Fitting a nanobody to a Rosistilla DUF192 protein

A surface that mixes oily side chains, charged groups and exposed backbone poses a chemical problem: a binder has to cover the oily parts without stranding the polar ones away from water or a partner. This site on a DUF192 domain-containing protein from Rosistilla is such a surface.

The target sequence: MNDLNPYASPPPIEESPGLLMHRDTRVARGLLHRTITFAEPFQAQLDYDGKYFRQRVYVGQICVWHRISWLRIHPRIDFVWPAEVAGTAKPGRIEMKFNHLLQIVRFTVYCDGVVIYDERKGMLTTA

The starting nanobody: DVQLQASGGGSVQAGGSLRLSCVASQNLSGGSIMGWYRQVPGSQRERVALIWVGLILYAGSVEGRFTISRDNAKNSIYLQMNNLKPEDSAVYYCRALSNGEYWGQGTQVTVSS

Predicted complex (target, then binder):
């Protein structure tokens, strides 16, 4: 019997207890996009859009990161959480994994090095 | 089923300091979100400070003057409030988010000019 416990497989970053506790977080998922409406740690809407050979990230109405991606899709995005949502500006990060069809299969969001959203297969279908 | 007890409020002159304390009735995981919120009558509660693992957030209006800290062994958080201003006057509430959302009773902070 292979007793691999997915709940015991630690990422090198803090485990996502807030992800398991964020019943108020709403997620809209597509093959190439995510819209995450956070209630915690702050109220914010994060939009990632990877369509049309571009990658764009918005926090609310603010474009916080943008790149042309026709040669390379960037699986790690460093941006800034605006003071309007975080109280003071904070470093943000998105990390993604893609399948062979370049579809998003994991999406992880950080604030100041702390995981605030982590998409695990089969665990995160809300909205 | 978690109860939060907030204390440390009071009246001070502008420029003074206060320290708020909040104790949870049971052990909350280190991954729980805890924080301080404040409310002036007629307004929505606003976040003052939040602590989640290594993440600390402050409202911009209190950055540099207030310090949140957490003692997991005592199931407690604290808010050190320095250089208090009259606009800091409010009822302060502690909050914990773990398997549910829990709020403490308010503690009044009044800052006189």
């Amino acid at each position: 019997m292979n007793d691999l416990n997915p709940y015991a497989s630690p990422p090198p970053i803090e485990e996502s207890p807030g992800l398991l506790m964020h019943r108020d977080t709403r997620v809209a998922r597509g093959l190439l996009h995510r819209t995450i409406t956070f209630a915690e740690p702050f109220q914010a809407q994060l939009d990632y859009d990877g369509k049309y050979f571009r990658q764009r990230v918005y926090v609310g109405q603010i474009c916080v990161w943008h790149r042309i991606s026709w040669l390379r899709i960037h699986p790690r995005i460093d941006f800034v959480w605006p003071a309007e949502v975080a109280g003071t500006a904070k470093p943000g990060r998105i990390e993604m994994k893609f399948n062979h069809l370049l579809q998003i299969v994991r999406f992880t969001v950080y604030c100041d090095g702390v995981v605030i959203y982590d998409e695990r297969k089969g665990m995160l279908t809300t909205a | 089923d978690v109860q939060l007890q907030a204390s440390g409020g009071g009246s001070v002159q502008a420029g003074g300091s206060l320290r708020l304390s909040c104790v949870a009735s049971q052990n909350l995981s280190g991954g729980s979100i805890m924080g301080w919120y404040r409310q002036v009558p007629g307004s929505q509660r606003e976040r003052v400070a939040l602590i989640w693992v290594g993440l600390i957030l402050y409202a911009g209006s209190v950055e540099g003057r207030f310090t949140i800290s957490r003692d997991n062994a005592k199931n407690s958080i604290y808010l050190q409030m320095n250089n208090l201003k009259p606009e800091d006057s409010a009822v302060y509430y502690c909050r914990a988010l773990s398997n549910g959302e829990y709020w403490g009773q308010g503690t009044q902070v009044t800052v006189s000019s």

All structures and binding effects here are computed predictions, not experimental findings. Residues are numbered sequentially along each chain, without an antibody scheme.

At the start, the binder's CDR2 loop covers target P41, F42, C111, V114 and I116, while CDR1 and CDR3 meet target E40. Each variant makes swaps in the current lead, the best binder so far.

The first swap, R95->H, replaces a CDR3 arginine that forms a salt bridge with target E40. Against the current lead, it is predicted to give a far poorer binder, and no reliable pose emerges. Histidine is shorter and mostly neutral, so it probably cannot maintain the bridge.

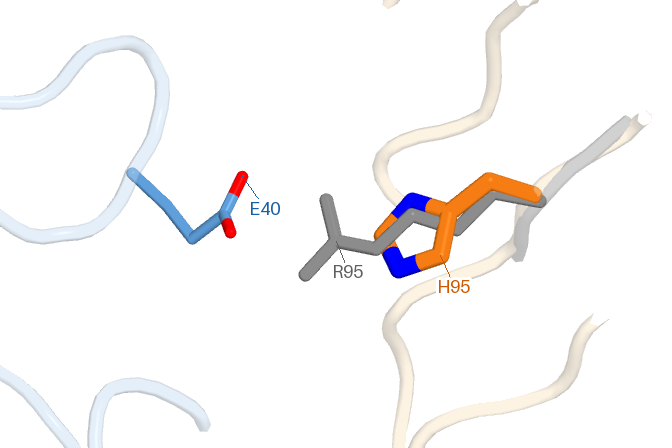
R95->H overlaid on the earlier pose near target E40, with the old side chain gray, the new one orange and target residues blue. The close-ups each come from a single predicted structure, whose polar contacts are dashed; the description keeps to bonds found in a majority of the models.

Next come L50->F, Y58->F and S98->P. Binder L50 rests on target P41, Y58 grazes target A86, G87 and T88, and S98 has no steady contact. The result is likely a much poorer binder, with no dependable placement. A ring might crowd P41, or proline might distort CDR3, but the effects cannot be separated.

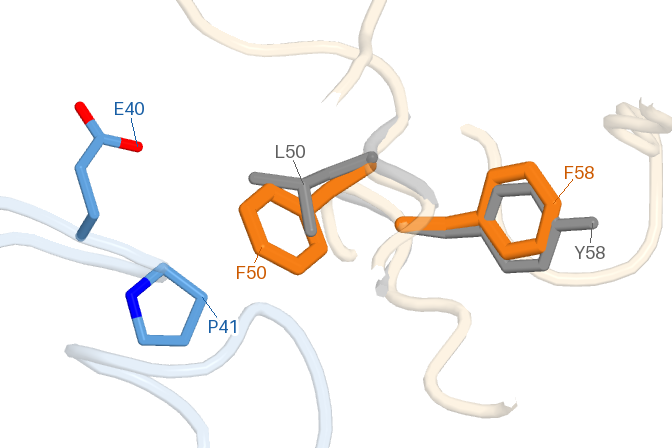
L50->F and Y58->F on the earlier pose, near target E40 and P41.

L50->M, G54->L and L55->V all fall in CDR2. L50 touches target P41, G54 brushes target V114, and L55 sits against target P41, C111 and V114. With these swaps, affinity will probably drop sharply. The new contacts are uncertain, though the shorter valine may fail to span the patch that leucine covers.

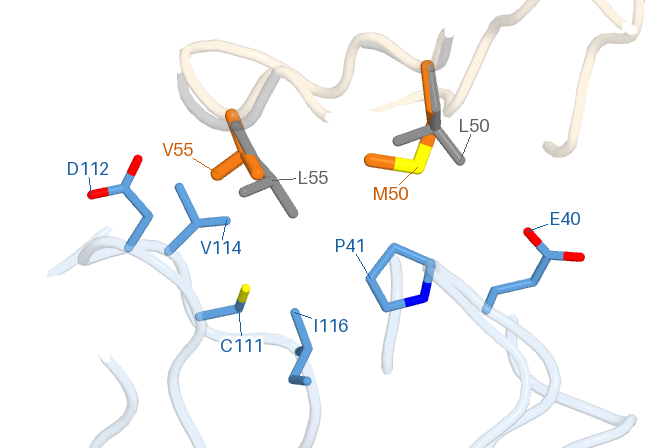
L55->V and L50->M on the earlier pose, near target P41, C111 and V114.

W52->Y changes the CDR2 tryptophan lying against target P41 and I116. Little or no effect on affinity is expected, and the starting design stays the lead. The pose shifts, tyrosine meets target M21 and V114, and binder G60 loses its backbone hydrogen bond to target G87. The gains and losses plausibly cancel.

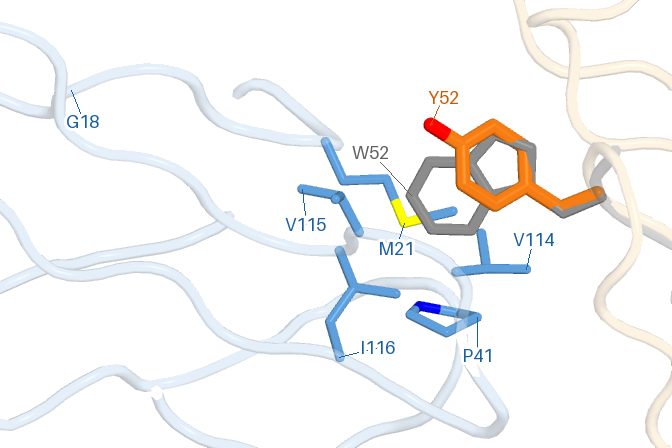
W52->Y among target M21, P41, V114 and I116.

Another variant combines W52->M, L57->N and N99->A. W52 contacts target P41 and I116, L57 contacts target P41, F42 and K90, and N99 in CDR3 has no regular partner. The trio is predicted to leave the binder far weaker, without a clear pose. Losing a ring and making a hydrophobic contact polar could both contribute.

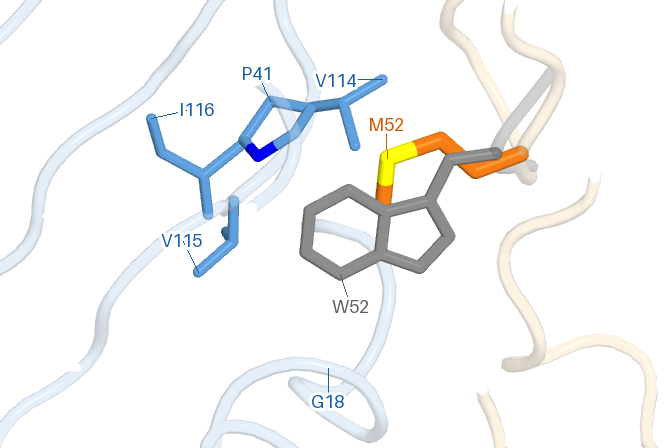
W52->M on the earlier pose, near target P41, V114 and I116.

G31->Y puts a large ring on a CDR1 position with no steady target contact. This is likely a much poorer binder than the current lead, and its placement is unresolved. Lost contacts cannot explain that, but the ring may simply lack room.

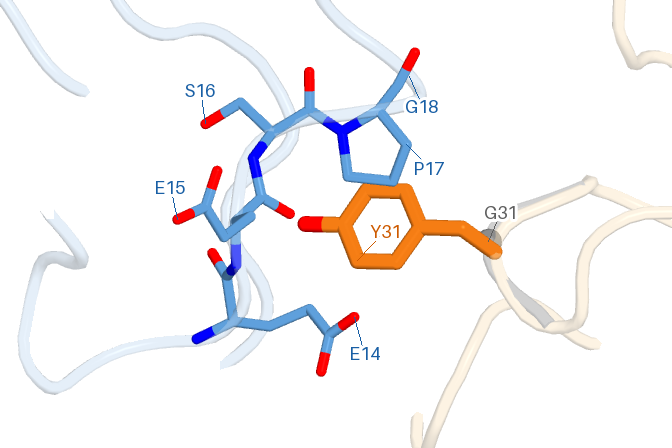
G31->Y on the earlier pose, beside target E14 through G18.

I33->R, W52->Q and R95->H span all three loops. I33 leans on target E40, R95 pairs with its charge, and W52 covers target P41 and I116. Affinity will probably fall steeply, and no trustworthy pose appears. R95->H is damaging alone and could be enough here, even with a new arginine at 33.

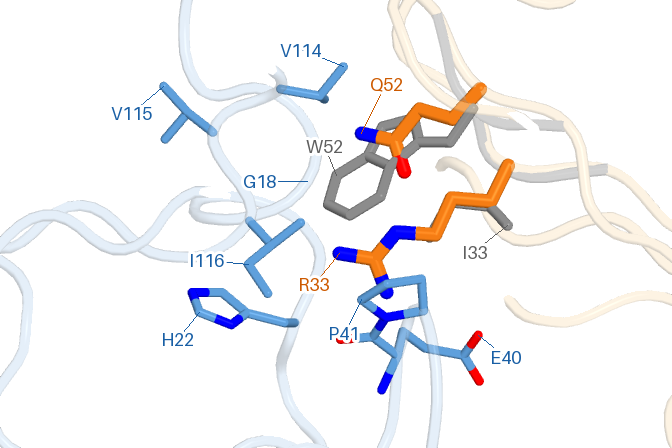
W52->Q and I33->R on the earlier pose, near target E40, P41 and I116.

R95->K offers target E40 a lysine in place of its arginine partner. The predicted effect on affinity is strongly detrimental, with no reliable contacts to inspect. Positive charge alone seems insufficient: arginine reaches farther, and its flat tip can hydrogen bond to both oxygens of a carboxylate.

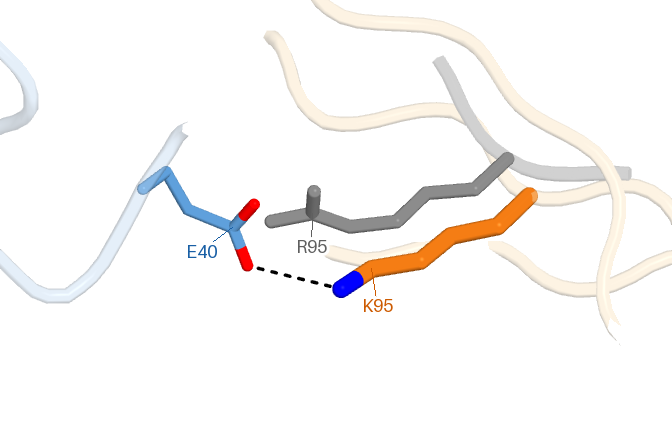
R95->K beside target E40.

W52->Y now joins I56->P and N99->D. W52 touches target P41 and I116, I56 makes a backbone hydrogen bond to target K90, and N99 has no steady contact. The set is predicted to make a far poorer binder, whose pose is uncertain. Since tyrosine alone is tolerated, suspicion falls on its companions, especially proline, which restricts the backbone and lacks an amide hydrogen.

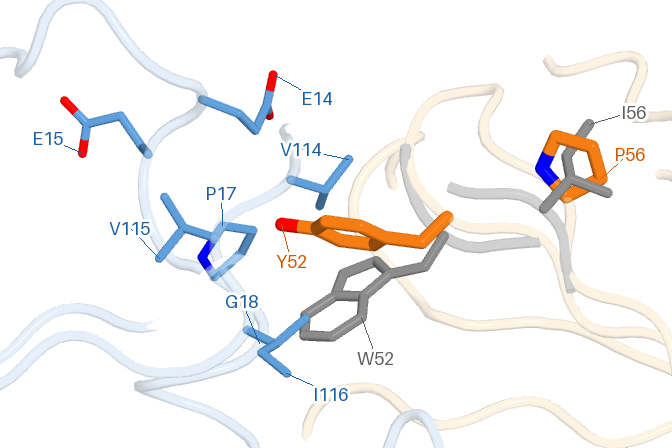
W52->Y and I56->P on the earlier pose, with target P17, G18, V114 and I116.

G31->A, W52->Y and V53->R arrive together. G31 has no regular partner, W52 lies on target P41 and I116, and V53 skims target E14. This is likely a better binder, and it becomes the current lead with all three swaps. In a shifted pose, Y52 meets target V114 and I116, R53 grazes target L20, and A31 still has no steady contact. Tyrosine alone is neutral, so the gain presumably involves another swap or the combination, but the contacts do not say how.

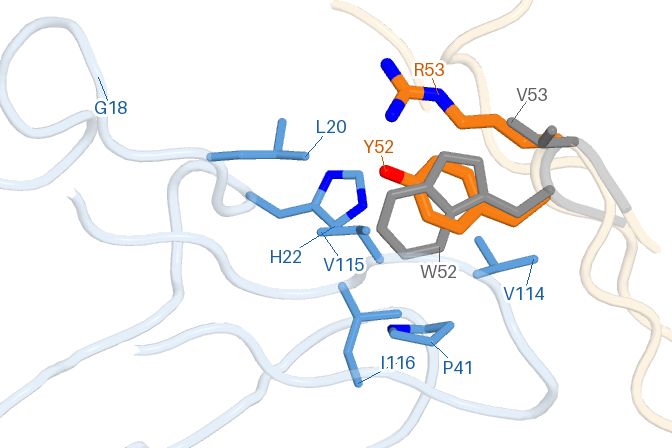
W52->Y and V53->R near target L20, P41, V114 and I116.

On this lead come I33->Q, L55->I and L57->V. I33 touches target E40, L55 covers target P41, C111 and V114, and L57 now meets target F42 and K90. Affinity will probably decrease greatly, and the binder finds no convincing placement. Isoleucine and valine branch nearer the backbone than leucine and may fit poorly, though glutamine could also be responsible.

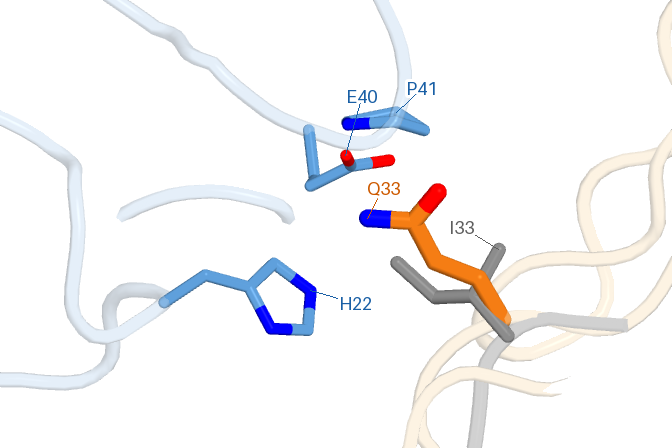
I33->Q on the earlier pose, near target H22, E40 and P41.

Y52->R exchanges the ring on target V114 and I116 for a charged chain. The expected effect on affinity is severely detrimental. No clear pose results, but those oily target side chains offer little to repay the cost of taking a charge out of water.

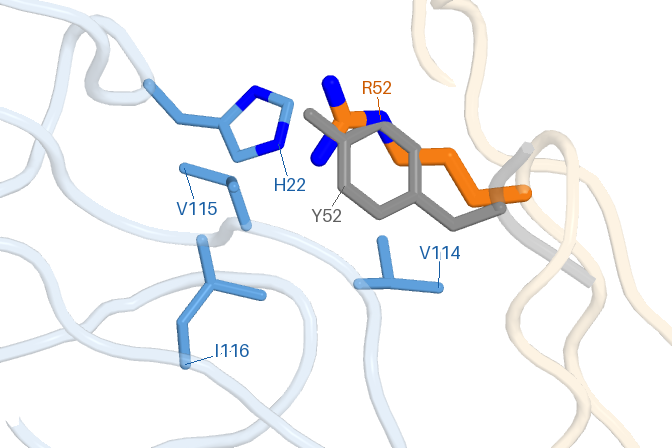
Y52->R on the earlier pose, near target H22, V114 and I116.

The next variant carries I33->T, L55->I and Y58->W. I33 rests on target E40, L55 on target P41, C111 and V114, and Y58 brushes target A86 through T88. It is predicted to bind far less well than the current lead, in no definite orientation. L55->I is again a suspect, although a smaller residue at 33 or a bulkier one at 58 could matter as much.

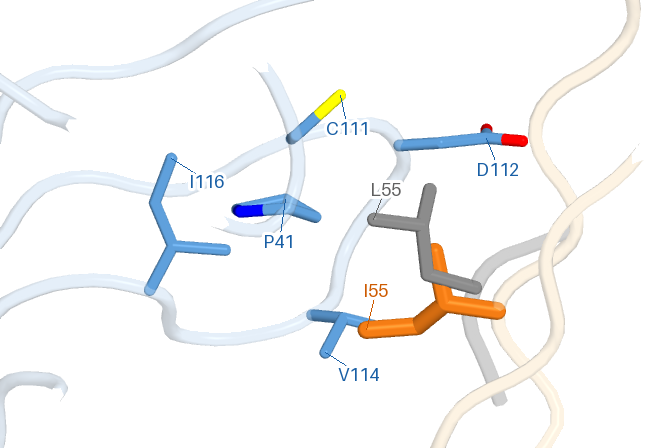
L55->I on the earlier pose, near target P41, C111 and V114.

G54->T adds a small branched side chain where CDR2 lightly touches target V114. The result is likely a better binder, and it becomes the current lead. Threonine itself still only grazes V114, but the pose shifts and binder I33 gains contact with target M21. The benefit may be indirect, with a less flexible loop settling the binder differently.

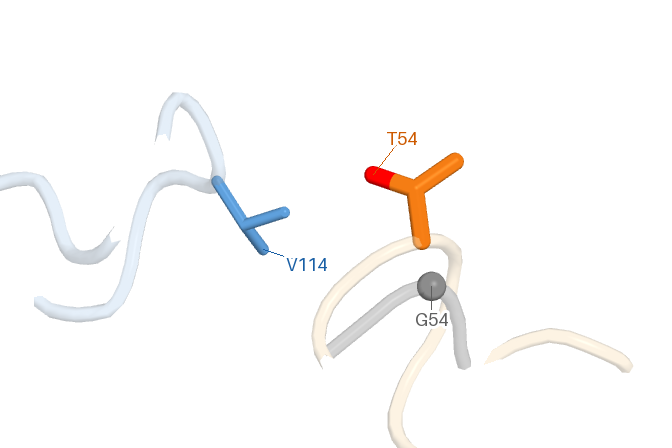
G54->T beside target V114.

Y52->L replaces the ring, now against target M21 and V114, with an aliphatic chain. Affinity will probably fall a long way. The binder adopts a different pose, with leucine on target P41, C111, D112 and V114. Hydrophobicity alone appears inadequate, and the ring's shape may help maintain the lead's orientation.

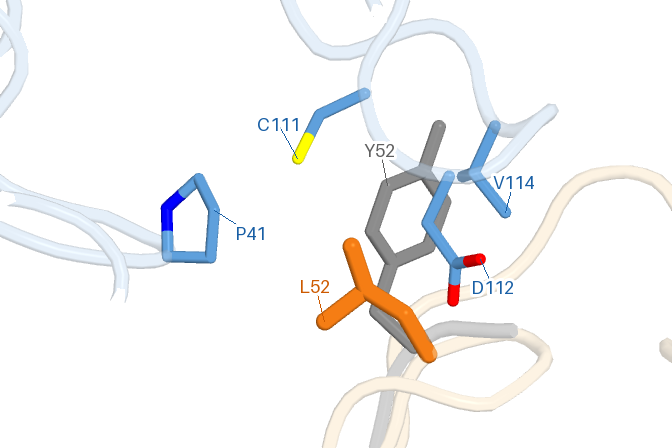
Y52->L with the old binder laid onto the new pose, near target P41, C111, D112 and V114.

Y52->W comes with R95->N and S98->I. Y52 contacts target M21 and V114, R95 bridges to target E40, and S98 skims target L20. The predicted effect is heavily detrimental, leaving the pose undetermined. Short, neutral asparagine cannot form the salt bridge, a plausible cause given the other swaps at 95, though it is not isolated here.

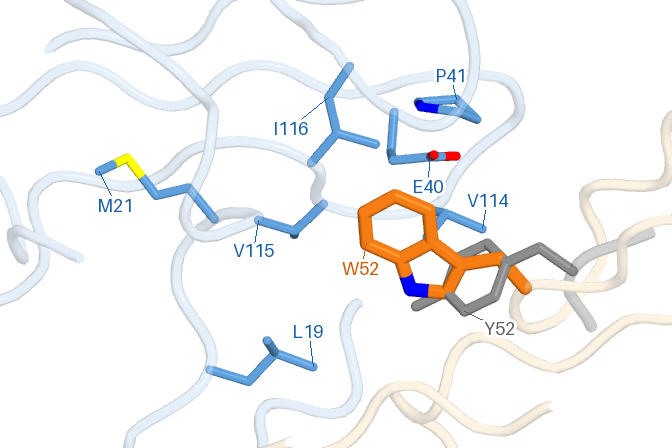
Y52->W among target M21, P41, V114 and I116.

L50->W, L57->V and S98->P alter CDR2 and CDR3. L50 sits on target P41, L57 on target P41, F42 and K90, and S98 brushes target L20. Against the current lead, this variant is predicted to be far weaker, with no settled pose. Enlarging one leucine and shrinking another may spoil the fit around P41, and proline may strain CDR3.

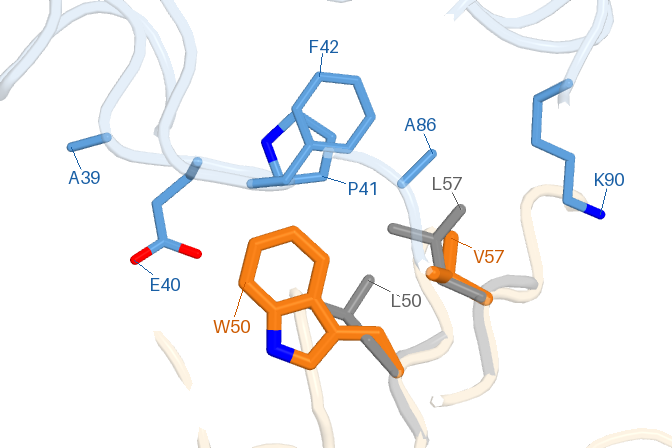
L50->W and L57->V on the earlier pose, near target P41, F42 and K90.

The best design overall carries G31->A, W52->Y, V53->R and G54->T. It is predicted to bind far better than the start, with moderate confidence in the modelled interface.

Its sequence: DVQLQASGGGSVQAGGSLRLSCVASQNLSGASIMGWYRQVPGSQRERVALIYRTLILYAGSVEGRFTISRDNAKNSIYLQMNNLKPEDSAVYYCRALSNGEYWGQGTQVTVSS

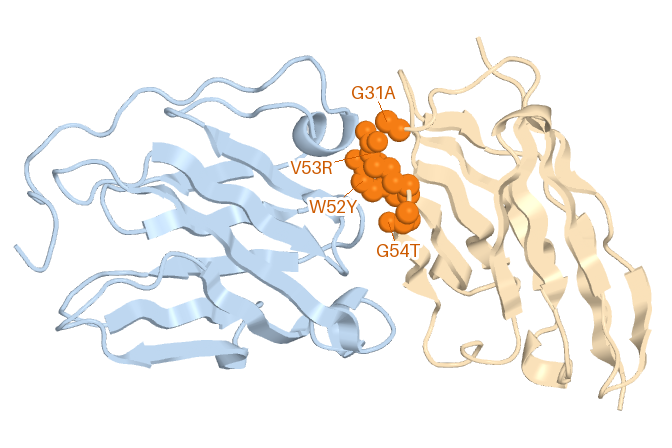
The final complex, with the target pale blue, the binder pale orange and side chains that differ from the start as orange spheres.

For this target, the predictions favor an arginine at binder position 95 to pair with target E40, flanked by I33 and L97. They favor an aromatic ring at 52, where tyrosine ends up against target M21 and V114, and threonine over glycine at 54. A31 and R53 are supported only as a package with Y52. Leucines at 50, 55 and 57 surround target P41 and look worth keeping, though none is changed alone. Hydrogen bonds involving backbone complete the interface, linking binder R47 to target P41, I56 to target K90 and N99 to target R23.

The predictions argue against histidine or lysine at 95, arginine or leucine at 52, and tyrosine at 31. Evidence against proline at 56 or 98 is weaker because those swaps always have company. Even conservative swaps deserve caution, since this site appears to select for side chain shape as well as charge and oiliness.